The target is large ribosomal subunit protein bL20 from Thermosipho africanus.

Target sequence: MRVKNAVNAKKKRRKILKAVKGYHGALSRRYRLAKQAYIKAKKHAYVGRKLKKRDFRKLWITRINIAARNEGLKYNELIHGLKLAGVAINRKMLSELAVNDPESFKEYVNIAKQAIGK

Starting nanobody (VHH), numbered sequentially along the chain: QVQLVESGGGMVQPGGSLRLSCAASGFNFDVYAMSWVRRAPGKGPEWVSTIGAVSGRTYYADSVKGRFTISRDNAKNTLYLQMNSLKPEDTALYYCARTLPLGRGRFLFDHWGQGTQVTVSS

Here is the predicted structure of the unmutated complex.
């Protein structure tokens, strides 16, 4: 180790170098280069987490729409009807019911149908 | 606008029976699950029983299985709880609750009545 600094500075450098482990090429030789690689990797992880959230929501909406159509409603009709009925349930929970508890999902469909007049 | 009005409570000796009623208005009773929840003196709310909207499927807390029967009459917008073989431990304020299923035996109660008092004592 070539670190001349206090214990706190050494701890900070080790944390950064540990987090950048597995990056391309000779990036581990200098603190500045490791810091830049760490920041870039952190940005990529943040973008990946945002895309993952969008993909889960699309999956939830797709599952809800399929299950609702099997009961004679479109997705937008289900969501609108539940809003009219004052029922607060998120898409994640509706999606889980559509897959794992169809009887409970059907109850929400019937609430929505009644609220919109079907 | 949702209104739930419980009735049928009273004083009864151990081993006796009572039938609770809950009159519902301001919403389409037929499409909602309904529950009975009770609160004993000095205690938090305890789920008692639920009846499903479409299936008519019934669920009971272990403490009341075999003694209590939940039913509904959609033509009258009324929920019932037949309570038999009553014990002092059943003494509580009994609430009628509009119910939304959350899956895995979990329920959300989004509207409550005022409650009807049931007292079981010698």
């Amino acid at each position: 180790m070539r670190v001349k600094n206090a214990v706190n500075a050494k701890k900070k450098r080790r944390k950064i170098l540990k987090a950048v482990k597995g990056y391309h090429g000779a990036l581990s030789r200098r603190y500045r280069l490791a810091k830049q690689a760490y920041i870039k990797a952190k940005k990529h992880a943040y973008v990946g987490r945002k895309l993952k959230k969008r993909d889960f929501r699309k999956l939830w909406i797709t599952r809800i729409n399929i299950a609702a159509r099997n009961e004679g409603l479109k997705y937008n009709e289900l969501i609108h009807g539940l809003k009219l009925a004052g029922v607060a349930i998120n898409r994640k929970m509706l999606s889980e019911l559509a897959v794992n508890d169809p009887e409970s999902f059907k109850e929400y469909v019937n609430i929505a149908k009644q609220a919109i007049g079907k | 606008q949702v209104q739930l009005v419980e009735s049928g409570g009273g004083m009864v000796q151990p081993g006796g029976s009572l039938r609770l009623s809950c009159a519902a208005s301001g919403f389409n009773f037929d499409v909602y699950a309904m529950s009975w929840v009770r609160r004993a003196p000095g205690k938090g709310p305890e789920w008692v029983s639920t009846i499903g909207a479409v299936s008519g499927r019934t669920y009971y807390a272990d403490s009341v299985k075999g003694r209590f029967t939940i039913s509904r009459d959609n033509a009258k917008n009324t929920l019932y709880l037949q309570m038999n073989s009553l014990k002092p431990e059943d003494t509580a304020l009994y609430y009628c609750a509009r119910t939304l299923p959350l899956g895995r035996g979990r329920f959300l109660f989004d509207h409550w009545g005022q409650g009807t008092q049931v007292t079981v004592s010698s």

All structures and binding outcomes here are computational estimates, and none has been measured.

## V54W

With V54W introduced, the binder's predicted affinity falls, so the starting design remains the reference. In CDR2, V54 only grazes target K106 and N110. Tryptophan keeps just the faint touch on N110, and although binder P101 picks up target E107, binder V31 loses its packing on N110. The large ring seems to disturb its neighbours without finding a useful surface of its own.

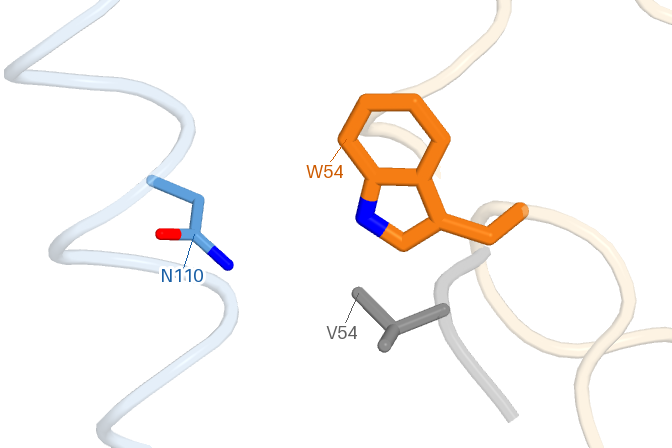
V54W near target N110, with the old binder laid onto the new pose, the old side chain in gray, the new one in orange and the target residue in blue. The close-ups each come from a single predicted structure, whose polar contacts are dashed; the text counts only contacts that most of the models share.

## P101I

Set against the reference, the P101I variant shows far poorer modelled binding. P101 in CDR3 rests against target S104 and Y108 and makes a backbone hydrogen bond to Y108. With isoleucine there is no reliable placement of the binder. Proline's ring restricts the backbone, and that may set the loop shape these contacts need.

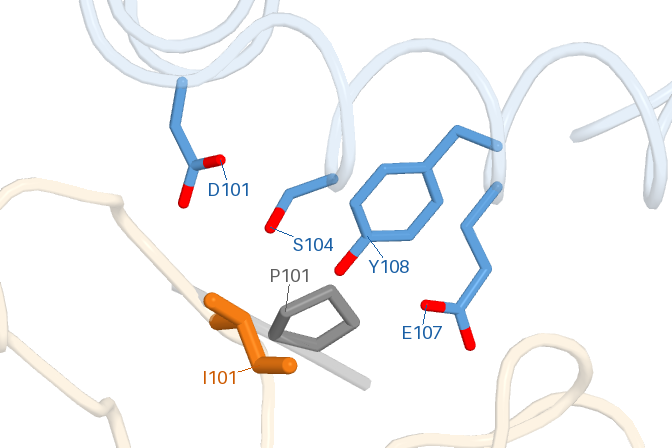
P101I with target D101, S104, E107 and Y108.

## P101H

Next is P101H, which badly hurts predicted binding. Proline's fit against target S104 and Y108 again gives way to an uncertain pose. That an aliphatic residue and a polar aromatic one fare alike suggests that proline's particular geometry matters here.

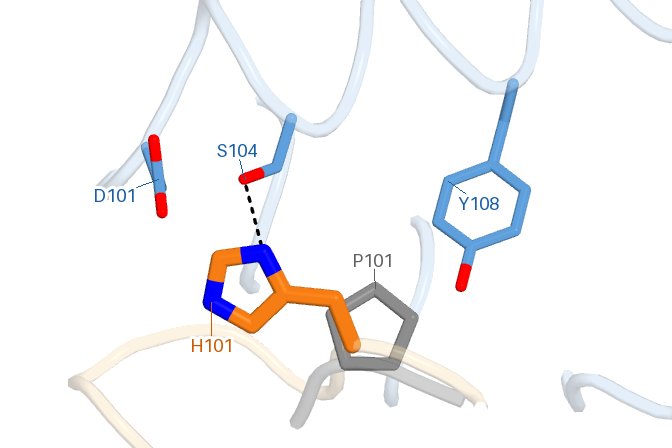
P101H with target D101, S104 and Y108, the old binder overlaid on the new pose.

## V54G

V54G is expected to leave affinity about where it is, and is not carried forward. Glycine gives up valine's light touches on target K106 and N110, while neighbouring binder A53 comes to rest on target E107. Position 54 apparently contributes little, and tolerates losing its side chain better than gaining a bulky one.

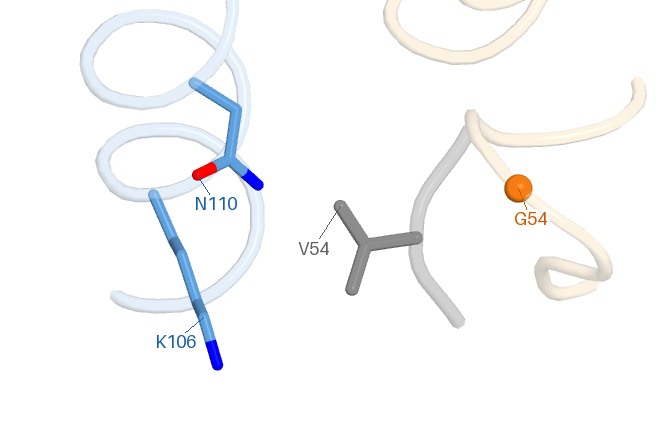
V54G with target K106 and N110.

## V31M

Built from the reference, the V31M variant is predicted to be a much weaker binder. V31 in CDR1 lies against target N110 and I111, and methionine keeps both while also reaching Q114. Binder Y32 gains target V87, and binder R98 hydrogen-bonds to the backbone of target A85 and G86, but binder N28 stops packing on Q114. These contacts do not explain so large a drop, though confining a long, flexible side chain may carry a cost.

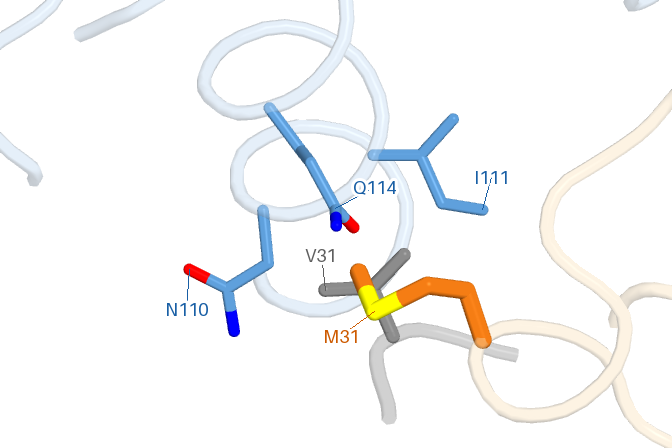
V31M with target N110, I111 and Q114.

## V31H

With V31H in place, computed affinity drops sharply. Valine's packing on target N110 and I111 has no dependable counterpart, because the variant's pose is uncertain. A flat, polar ring is probably a poor substitute for an aliphatic group beside the nonpolar I111.

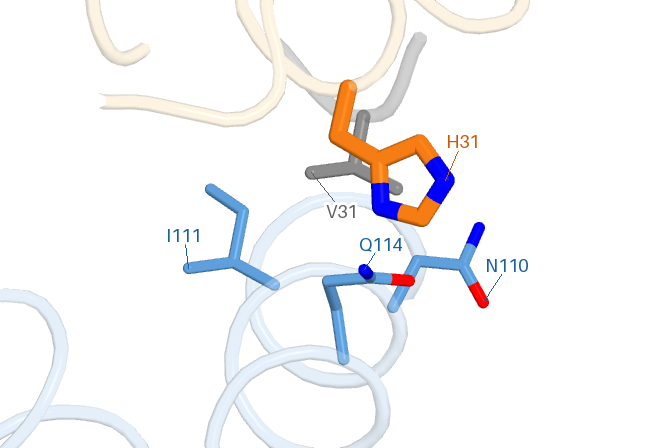
V31H with target N110, I111 and Q114.

## D30E

Compared with the reference, the D30E variant is essentially indistinguishable in predicted binding, and D30 stays. This CDR1 aspartate has no consistent contact with the target. Glutamate carries the same charge one carbon further out and just brushes target Q114, apparently too lightly to matter.

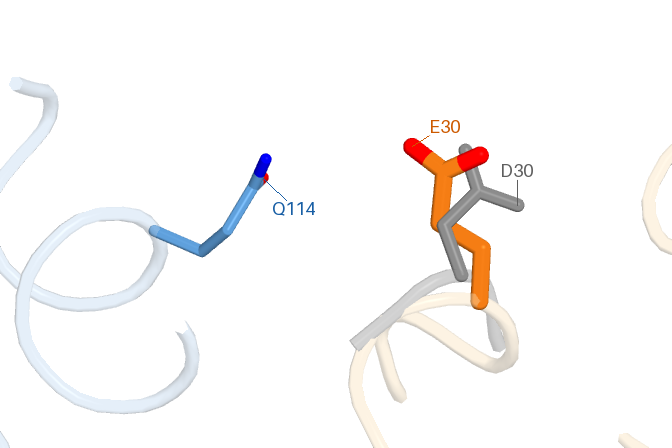
D30E with target Q114.

## Y32D

Consider Y32D, which severely weakens modelled binding. Y32 in CDR1 leans on target I111, whereas the aspartate variant has no trustworthy pose. The likely cause is the exchange of a broad aromatic surface for a short, charged group that is costly to bury against a hydrophobic partner.

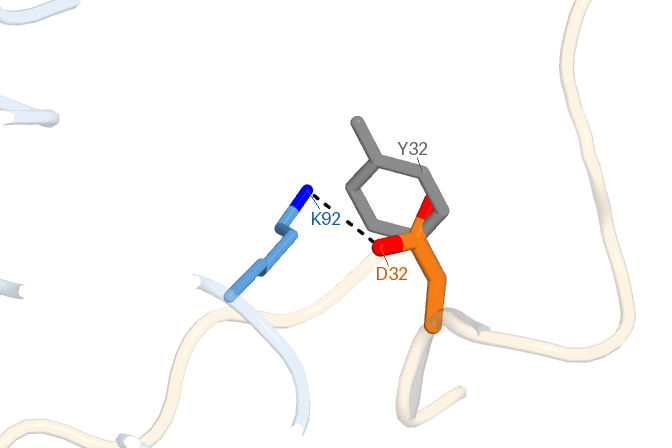
Y32D with target K92, the old binder overlaid on the new pose.

## R98W

R98W is expected to lower affinity greatly. R98 in CDR3 makes only glancing contact with target A85, yet with tryptophan the binder cannot be placed with confidence. So faint a contact does not account for the result. Arginine may support the loop, or the rigid indole may simply lack room.

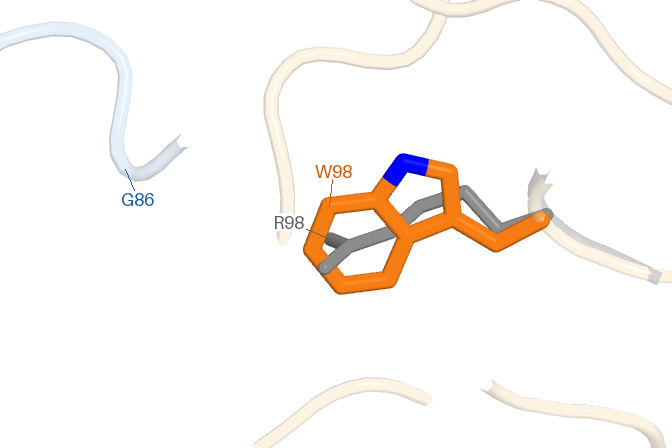
R98W with target G86, the old binder overlaid on the new pose.

## Y32M

The Y32M variant, made from the reference, is the weaker binder in the prediction. Methionine still meets target I111, but the pose shifts. Binder V31 loses target N110, while in the binder's framework P45 meets target V3 and V7, and W47 also meets V7. A flexible nonpolar chain seems to do part of the ring's job without holding the same orientation.

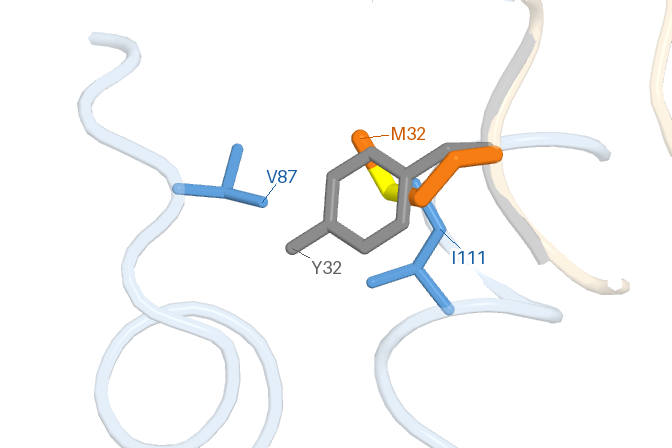
Y32M with target V87 and I111, the old binder overlaid on the new pose.

## N28L

With N28L introduced, predicted affinity declines. N28 in CDR1 both packs against target Q114 and hydrogen-bonds to it, and leucine can keep only the packing. Binder R104 gains a salt bridge to target E96, while binder L100 loses target V87. The missing hydrogen bond plausibly contributes to the decline, as may the lost hydrophobic contact.

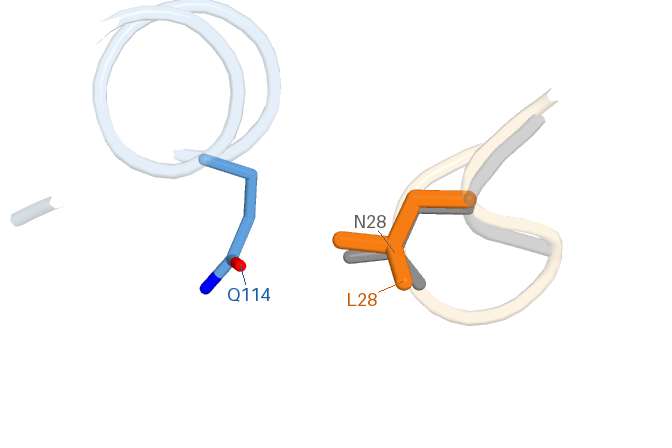
N28L with target Q114.

## A33H

Set against the reference, the A33H variant is far inferior in computed binding. A33 in CDR1 sits just within reach of target E107. Histidine engages that glutamate no more closely, and the binder adopts a different pose, which suggests that the original arrangement has no space for a ring here.

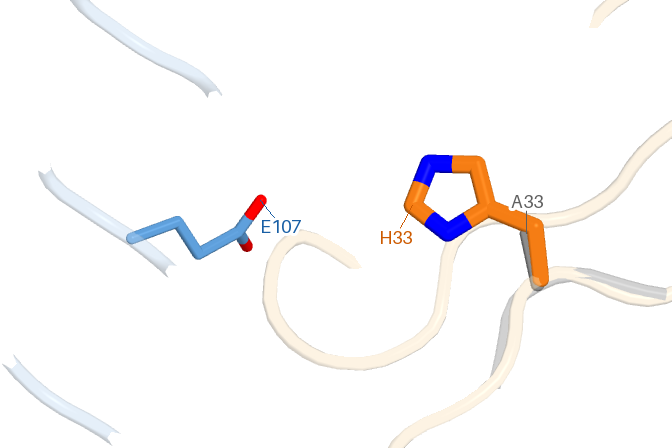
A33H with target E107, the old binder overlaid on the new pose.

## V31Y

Now take V31Y, which greatly reduces predicted binding. Where valine fits against target N110 and I111, tyrosine leaves the binder without a well-defined pose. Together with the histidine and methionine variants, this points to a site that suits neither rings nor long chains.

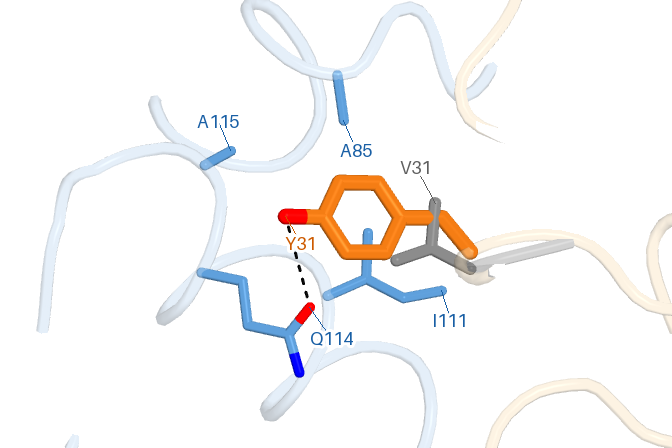
V31Y with target A85, I111, Q114 and A115, the old binder overlaid on the new pose.

## Y32F

Y32F is expected to raise affinity, and this variant becomes the reference. Phenylalanine keeps tyrosine's contact with target I111 and adds target V87. Removing the hydroxyl probably lets the ring settle against both hydrophobic side chains without burying a polar group. A preference for a nonpolar ring also fits the losses with aspartate and methionine.

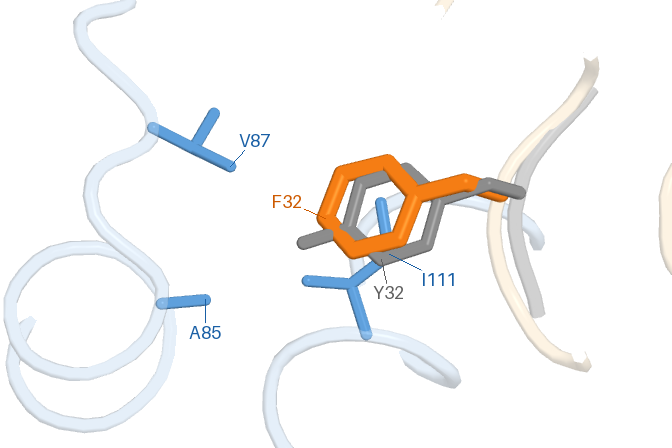
Y32F with target A85, V87 and I111.

## L100I

Built on the reference carrying Y32F, the L100I variant is predicted to bind far more weakly. L100 in CDR3 nestles against target V87 and Y108, but isoleucine yields no convincing pose. The two residues match in size and are both hydrophobic, so shape is the likely issue: isoleucine branches closer to the backbone, which can alter both packing and loop conformation.

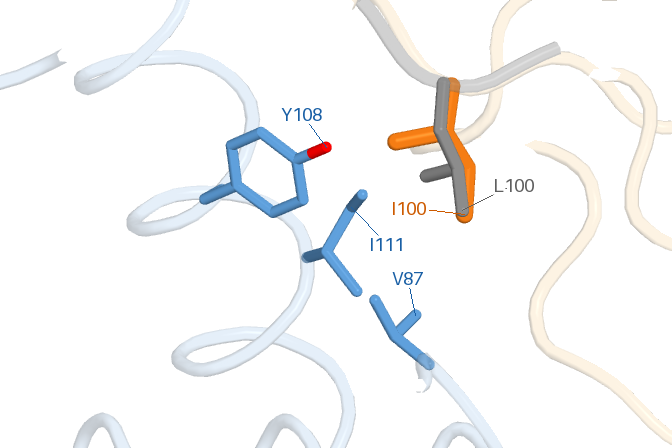
L100I with target V87, Y108 and I111.

## G103N

With G103N introduced, modelled affinity holds about steady, and the edit is not kept. G103 in CDR3 skims target L97 and D101, whereas asparagine packs against target M93 and hydrogen-bonds to E96. Binder N28 also gains a hydrogen bond to target Q114, like that in the starting design, but binder V31 loses target N110 and Q114. The gains and losses may cancel.

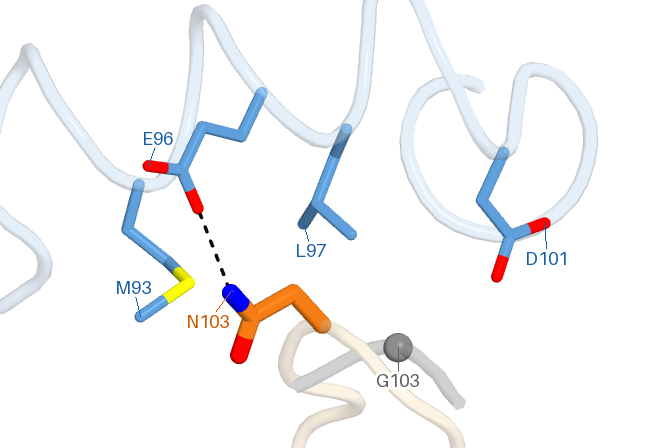
G103N with target M93, E96, L97 and D101.

## A33S

Compared with the reference, the A33S variant shows superior predicted binding, so A33S joins Y32F in the new reference. Alanine's marginal contact with target E107 gives way to hydrogen bonds through both backbone and side chain, and binder P101 now packs on E107 too. Serine's hydroxyl is a good donor for a carboxylate and, unlike histidine, appears small enough to fit.

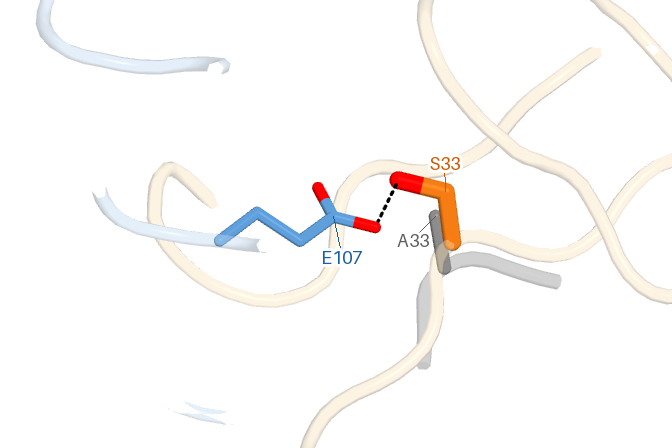
A33S with target E107.

## S55N

Next is S55N, which helps predicted binding slightly and is carried into the reference. At this CDR2 position, serine and asparagine alike make only passing contact with target E103. The contacts offer no explanation for the small gain.

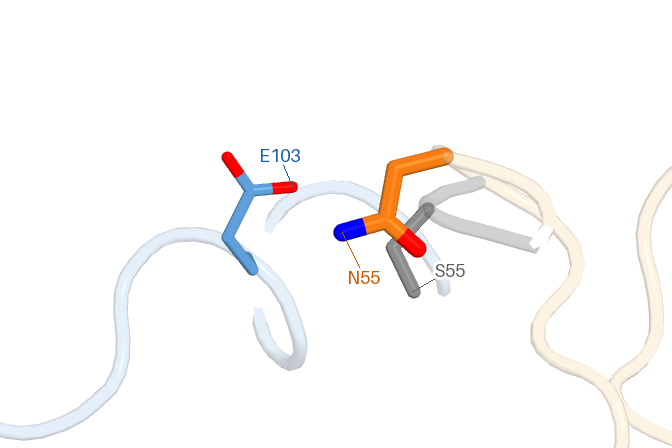
S55N with target E103.

## V31L

V31L is expected to leave affinity essentially intact, and the reference keeps valine. Both side chains lie against target N110, I111 and Q114, and a new salt bridge from binder R106 to target E96 brings no clear benefit. Leucine may be tolerated because it is branched and aliphatic like valine, although methionine, histidine and tyrosine were tried on an earlier reference.

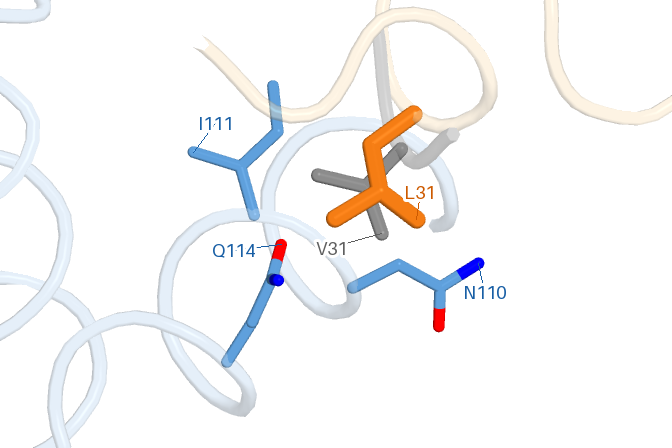
V31L with target N110, I111 and Q114.

## The resulting design

The best design overall is Y32F+A33S+S55N. It is predicted to bind far better than the starting design, and its interface is modelled with confidence.

Final sequence: QVQLVESGGGMVQPGGSLRLSCAASGFNFDVFSMSWVRRAPGKGPEWVSTIGAVNGRTYYADSVKGRFTISRDNAKNTLYLQMNSLKPEDTALYYCARTLPLGRGRFLFDHWGQGTQVTVSS

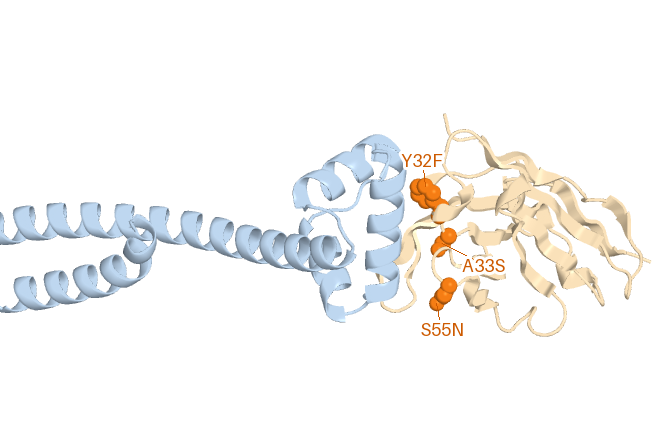
The whole final complex, with the target in pale blue, the binder in pale orange and the side chains changed by Y32F+A33S+S55N as orange spheres.

## What this target wants

The predictions favor a binder whose CDR1 and CDR3 cover the target's helical surface from S104 to Q114, together with the loop residue V87. The nonpolar contacts call for specific shapes. Binder position 32 does best with phenylalanine against target V87 and I111, position 100 with leucine against target V87 and Y108, and position 101 with proline against target S104, E107 and Y108. Binder position 31 suits a branched aliphatic residue, valine or leucine, over target N110, I111 and Q114.

Around this core, the predictions favor compact hydrogen-bonding side chains: asparagine at binder position 28 for target Q114, and serine at 33 for target E107. CDR2 adds packing on target K106 and E107, and asparagine at binder position 55 gives a slight edge. The binder edits D30E, V54G and G103N make little difference.

The changes to avoid are rings at binder positions 31, 33, 54 and 98, methionine at 31, loss of the ring at 32, loss of the amide at 28, and replacement of L100 or P101, even by something as close as isoleucine for leucine. Extra contacts alone are a poor guide, since several variants gain them with no rise in predicted affinity.